Biochemist: The target is a universal stress protein from Entomospira.

Target sequence: MMKITPKILVYIDGTEEALTAMRYAVYMAKIHQMELYGIHVINTKALNDLVNAKIFLQMEQAEYLNDMQADAHKHLDELIHLAERKGVPVHPLIEEGDVYKEVMHAIKQEQVDILVLGELSPIRTRRDDQHNDMERLVRNAPCSIFLVKDKKRVNHLYSSI

Starting minibinder: MLPRELREAIFEAFRRGGDARAFIEALRKYLSEEQAEAFLRFLSNYSSLRRFARRMARFYRRQ

The two are predicted to dock like this:
């Protein structure tokens, strides 16, 4: 079966860098007539790690999870709103678990052609970058990747359409 | 490092303001590199540092 419409997937978290990536993804989907997907992953792995490390208490875990679940809709609603203003339909995906695994699965499941990521975090945690989900996605995703930078330029591109 | 000291540092860093990265840098001496990264990943899923701090304060107030 031949694909006739390219698919672009933007990864969404609560960061300003993700918002810039969302604007760029909408812009690209509009000018190139791509199918736009947005994915947010409720990072239950990170929450569990903080509870296990005793940074969070177990009695607080359910409240944090409930907040993250409610926030998932807010994160995707921002993309949907940006896209609606430009007449671009969105395929929203909400997943829970390990960010790397869930985004990799979505790329394969939906046969995504382009993954859009925001500017990567400068936080250094180990010599081995295997623990940074975004860097792992850049290295391992089975598709083309846009790393979106230059918020000012992206805002102008989005506004031009 | 005791959880109470870390929670008090979180509360104070929130009162000063800033983004999630500035928040984690203020707490760096209490966290391993793995813990700091996990915390940042968690905070990026949270829409508001204010709401996070409010939930933390509830436990602190109960003591």

Structural biologist: All structures here are computer models, and the effects on binding are predicted by scoring them, not measured.

Biochemist: What does the binder substitution S47V do?

Structural biologist: It scores above the starting design and is carried forward. In the loop after helix 3, serine hydrogen-bonds to target D71 through both side chain and backbone. Valine keeps the backbone bond and the packing against D71, so nonpolar bulk may be worth more here than the hydroxyl. Binder M1, L2 and L31 also gain contacts with target L57, F56 and I55, respectively.

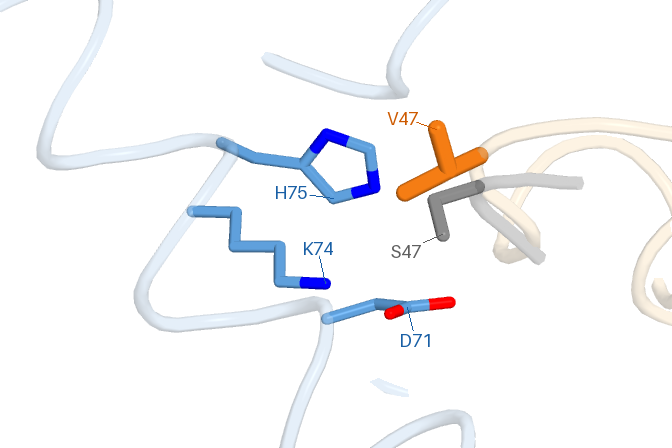
S47V beside target D71, K74 and H75, with the old side chain gray, the new one orange and target residues blue. Each close-up shows one of several predicted models, with close polar atoms joined by dashes; some don't hold up in repeat predictions, and the text doesn't count them.

Biochemist: And Y46P, next door?

Structural biologist: Predicted affinity is far lower. The tyrosine lies against target Y64 and D67 and hydrogen-bonds to D67. Proline has neither its reach nor its hydroxyl and may distort the loop, though the variant cannot be placed reliably.

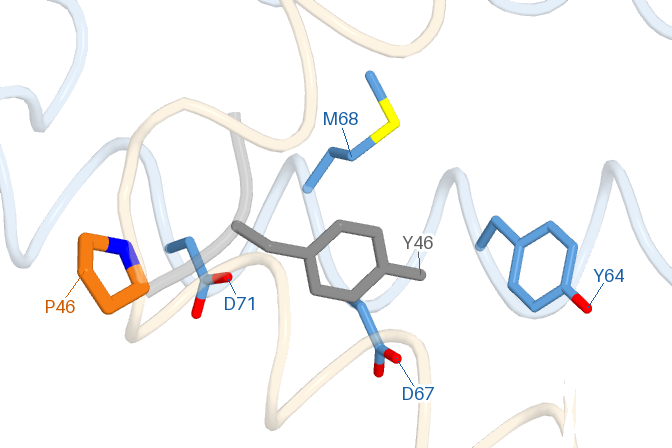
Y46P laid onto the earlier pose, with target Y64, D67, M68 and D71.

Biochemist: How does F42M fare?

Structural biologist: It scores far below the best design so far. From helix 3, F42 nestles among target L47, L50, F56, Y64 and M68. Methionine yields no dependable pose, suggesting that a flexible chain cannot fill this hydrophobic pocket as the broad ring does.

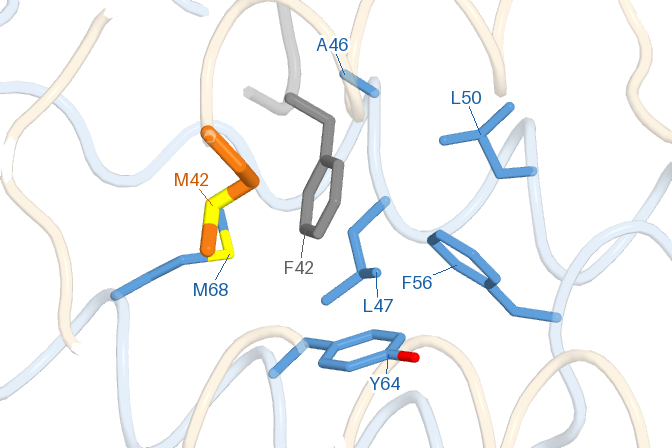
F42M superposed on the earlier pose, among target L47, L50, F56, Y64 and M68.

Biochemist: What about F39G?

Structural biologist: The modelled interaction gets much weaker, and the binder's placement becomes uncertain. F39 covers target L50 and F56. Glycine removes that cover and probably destabilizes helix 3 too.

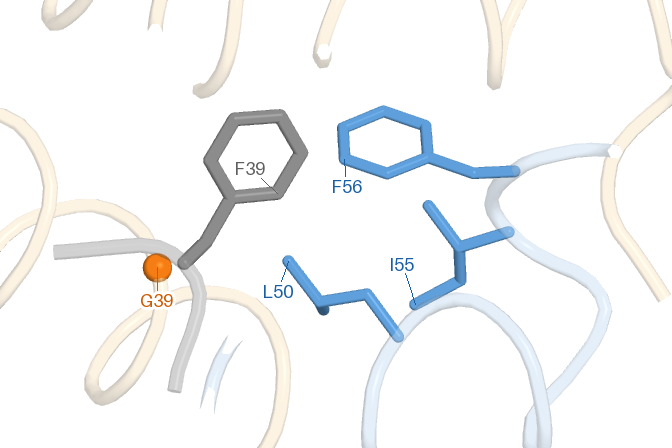
F39G overlaid on the earlier pose, near target L50, I55 and F56.

Biochemist: What happens with M56Q, in helix 4?

Structural biologist: It is expected to be a much weaker binder, with no trustworthy pose. M56 only grazes target Y64, so its contacts don't explain the drop. A polar amide might disturb the binder's own packing.

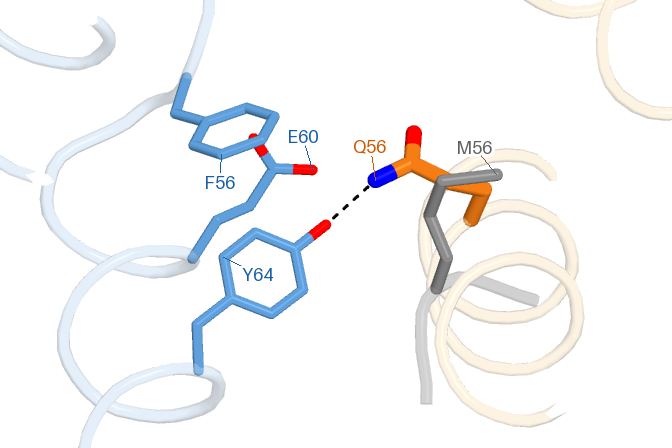
M56Q with target F56, E60 and Y64.

Biochemist: And A38R, back in helix 3?

Structural biologist: Predicted affinity is much lower. The small alanine sits against target L50, where a long, charged arginine probably has trouble fitting. The model finds no convincing arrangement for it.

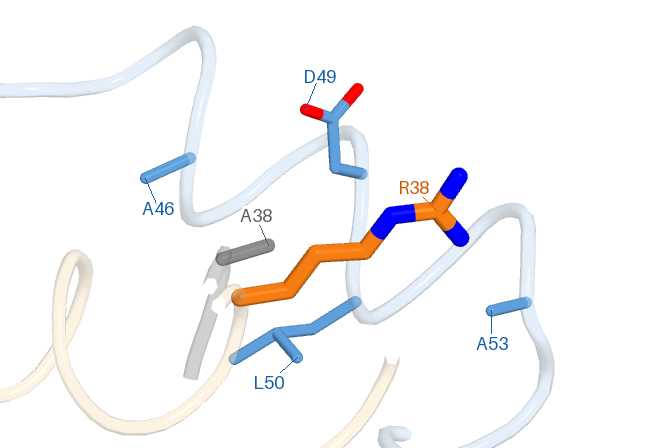
A38R near target A46, D49, L50 and A53.

Biochemist: How does N45L compare?

Structural biologist: It scores far below the best design so far. At the end of helix 3, N45 touches target N43 and M68 and hydrogen-bonds to the N43 backbone. Leucine is similar in size but cannot make that bond, which may be why its pose is unresolved.

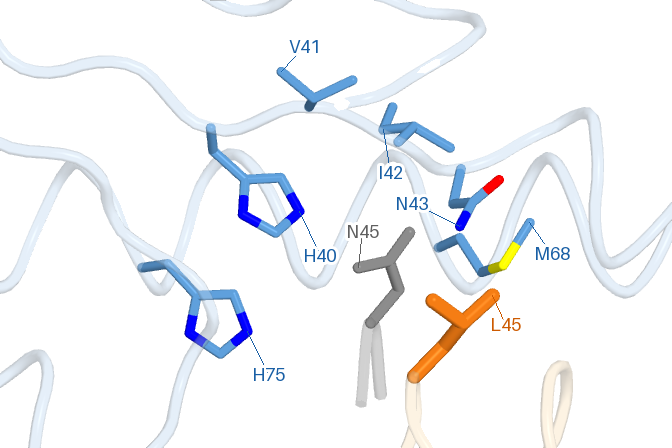
N45L among target V41, N43, M68 and H75.

Biochemist: What does L31I do?

Structural biologist: Predicted affinity is about the same, so leucine stays. This loop residue rests on target I55, whereas isoleucine only brushes it, and binder L2 loses its contact with target F56. Binder R21 gains a salt bridge to target E17, which may compensate.

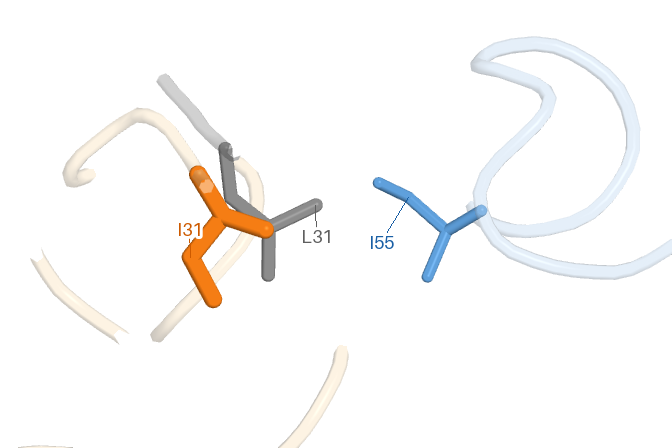
L31I beside target I55.

Biochemist: And F39L?

Structural biologist: The modelled interaction gets far weaker, leaving no reliable pose. Leucine is hydrophobic and suits a helix, so the target's L50 and F56 seem to call for phenylalanine's size or flat shape as well.

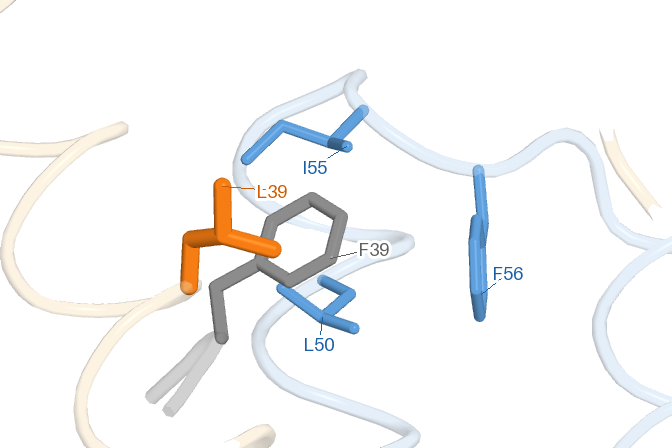
F39L with target L50, I55 and F56.

Biochemist: What comes of R41G?

Structural biologist: It scores above the best design so far and is kept alongside S47V. In helix 3, arginine hydrogen-bonds to the backbone of target H131 but lies near the similarly charged target R124. Glycine only skims target N43 and A46. Relief from repulsion plausibly outweighs the lost bond.

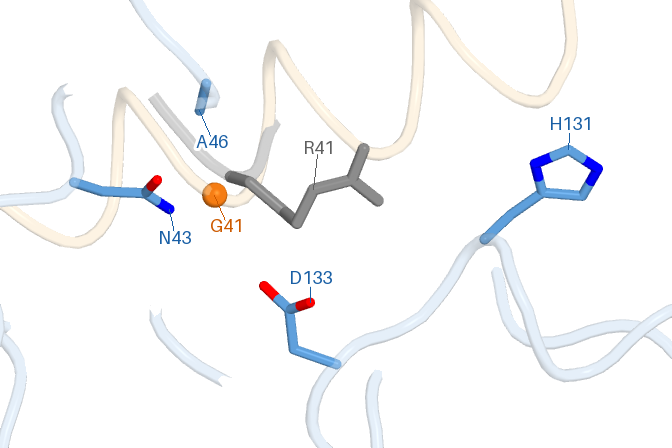
R41G near target N43, A46, H131 and D133.

Biochemist: How about R51V?

Structural biologist: This variant is expected to be a weaker binder. From helix 4, R51 forms salt bridges with target D67 and D71, while valine hardly reaches D67. This arginine also has a positive neighbor, target K74, but here the bridges appear to be worth that cost.

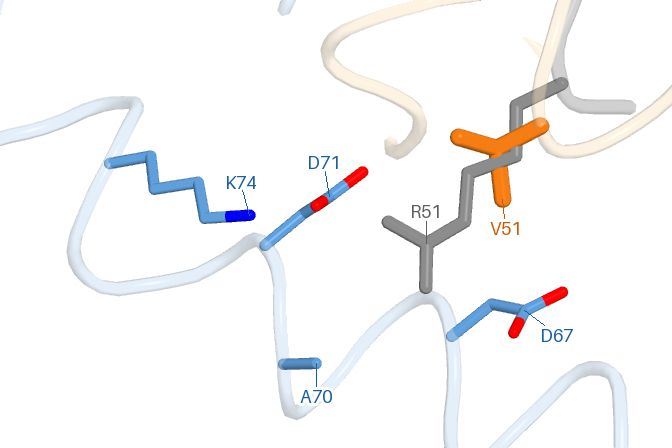
R51V with target D67, D71 and K74.

Biochemist: What does the charge reversal E37R do?

Structural biologist: It scores about level with the best design so far and is not adopted. Both side chains lean on target H131 from helix 3. Arginine adds a hydrogen bond to that residue's backbone and touches target N132, but binder E34 loses its contact with H131. Charge seems to matter little here.

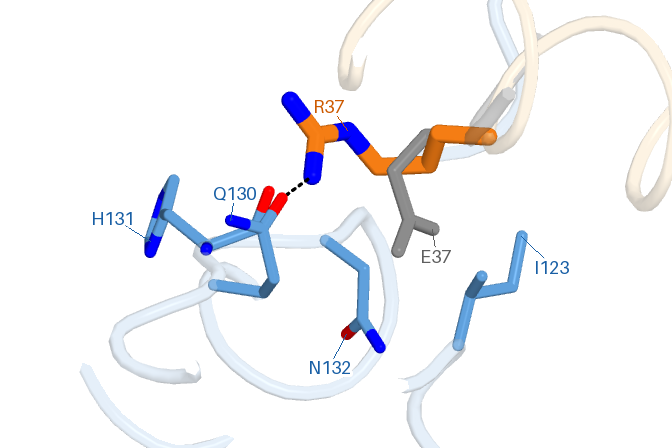
E37R near target I123, H131 and N132.

Biochemist: And I24T, in helix 2?

Structural biologist: Predicted affinity is higher, so it joins S47V and R41G. Isoleucine presses against target I123, which the smaller, more polar threonine scarcely meets. Binder M1 and F52 also lose contacts with target L57 and F56, respectively, so the contacts don't account for the gain.

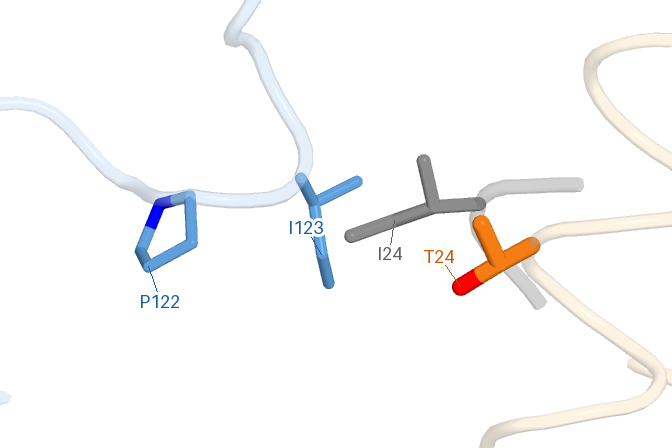
I24T beside target P122 and I123.

Biochemist: How does R55H turn out?

Structural biologist: The modelled interaction gets weaker. R55, in helix 4, runs along target E63 and Y64 and forms a salt bridge with D67. Histidine hydrogen-bonds to both acids, but being shorter and mostly neutral, it probably complements them less well. Binder M1 and L2 also lose their backbone hydrogen bonds to target K54 and I55.

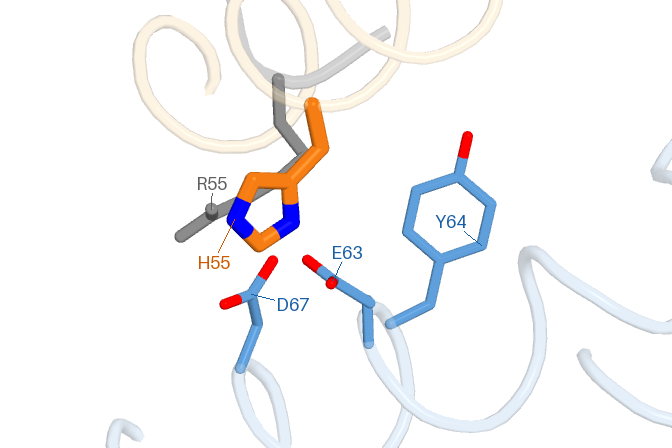
R55H with target E63, Y64 and D67.

Biochemist: What about N45D?

Structural biologist: Predicted affinity is far lower. In the best design so far, N45 hydrogen-bonds to the backbone of target V41 and N43. Aspartate loses both bonds and the packing on target N43 and M68, though it touches H40 and keeps a backbone bond to H75. Together with N45L, this suggests the site needs a hydrogen-bond donor.

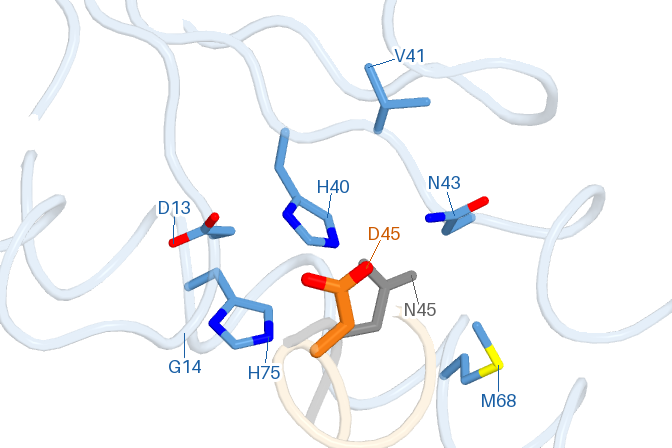
N45D among target H40, V41, N43, M68 and H75.

Biochemist: And F39M?

Structural biologist: It scores below the best design so far. Methionine still reaches target L50 and F56, but the backbone bonds from binder M1 and L2 disappear. Like glycine and leucine, it presumably cannot reproduce the ring's fit.

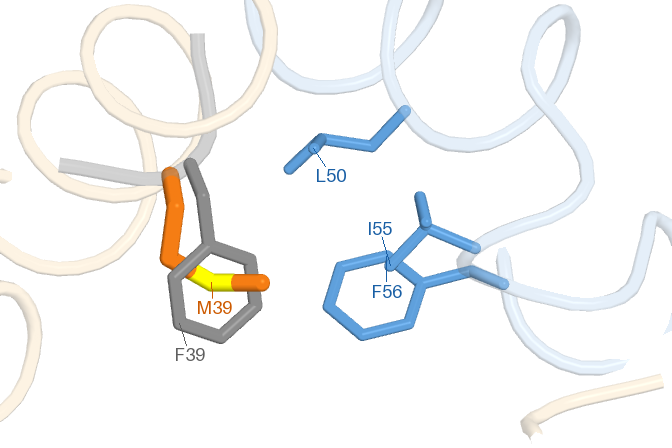
F39M beside target L50, I55 and F56.

Biochemist: What does L2V do at the N-terminus?

Structural biologist: It is expected to make a weaker binder. L2 lies against target I55 and F56 and pairs its backbone with that of I55. Valine holds no lasting contact, and binder M1 loses its own bond to I55. The shorter, beta-branched side chain may anchor the terminus poorly.

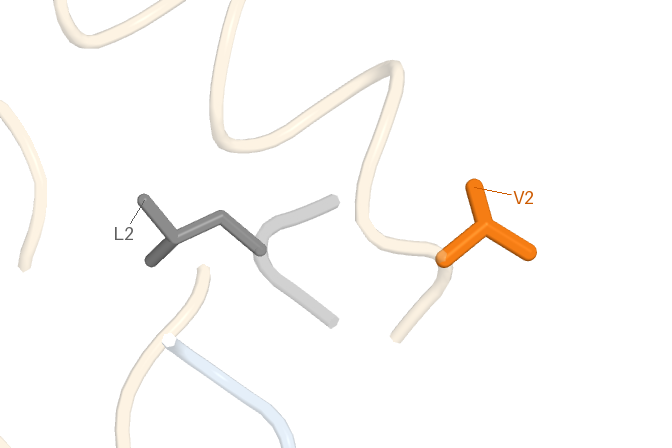
L2V, with the old binder laid onto the new pose and no target residue close enough to draw.

Biochemist: How does L40G do?

Structural biologist: The modelled interaction gets much weaker. From helix 3, L40 contacts target I123 and R124, and its backbone hydrogen-bonds to R124. With glycine those contacts vanish and the binder sits differently, perhaps reflecting both lost packing and a looser helix.

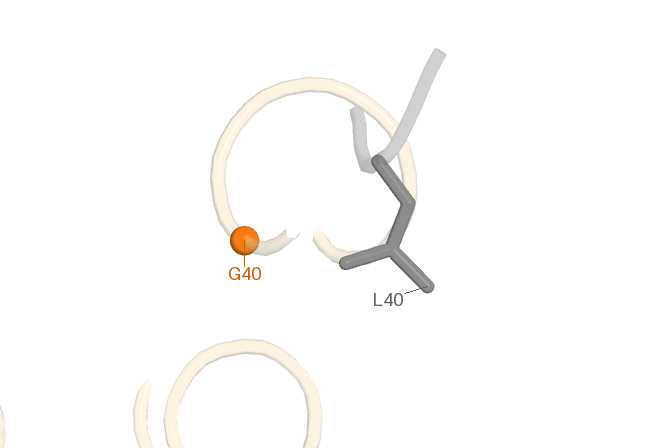
L40G, with the old binder superposed on the new pose and no target residue near enough to show.

Biochemist: And E34Q?

Structural biologist: Predicted affinity is essentially unchanged, and glutamate stays. Either side chain at this helix 3 position rests against target H131, so the charge appears dispensable.

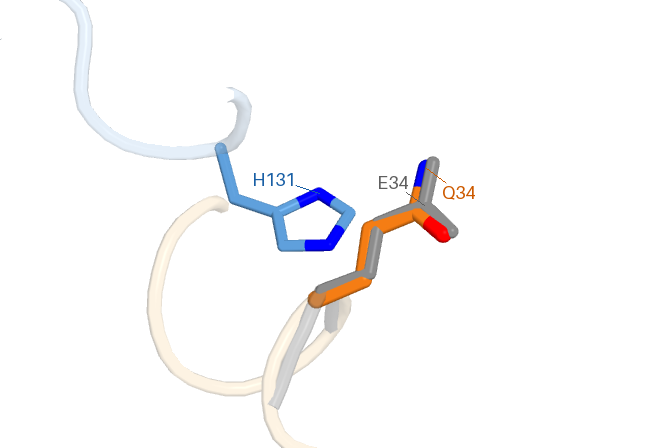
E34Q beside target H131.

Biochemist: Which design comes out best overall?

Structural biologist: The I24T/R41G/S47V variant, which scores far above the start and has a confidently predicted interface.

Its sequence is: MLPRELREAIFEAFRRGGDARAFTEALRKYLSEEQAEAFLGFLSNYVSLRRFARRMARFYRRQ

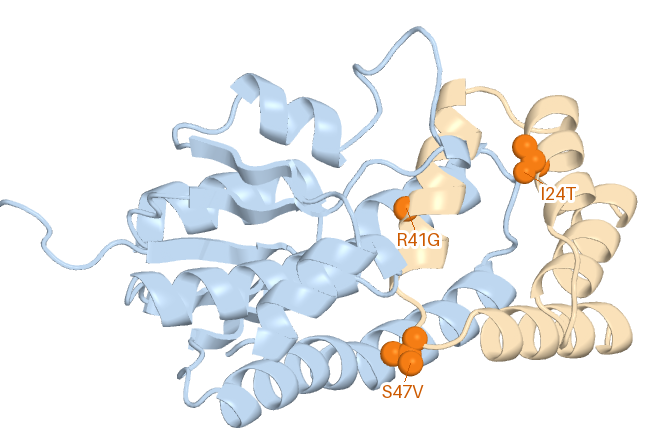
The final complex, with the target pale blue, the binder pale orange and the I24T/R41G/S47V substitutions as orange spheres.

Biochemist: So what does this target want from a binder?

Structural biologist: The predictions favor phenylalanines at binder positions 39 and 42 against the hydrophobic patch around target L50 and F56, with a small alanine at 38. Leucines flank this core, at binder position 2 against target I55 and F56, and at 40 against target I123 and R124. On the polar side, they favor binder N45 donating hydrogen bonds to the target backbone, Y46 bonding to target D67, and R51 and R55 facing the acidic stretch around target D67 and D71. Valine suits binder position 47, while T24 and M56 are preferred for reasons the contacts leave open.

They disfavor arginine at binder position 38, or at 41 near target R124, as well as proline at 46 and glycine in place of the packing side chains at 39 and 40. Binder positions 31, 34 and 37 appear more forgiving, at least for the substitutions tried.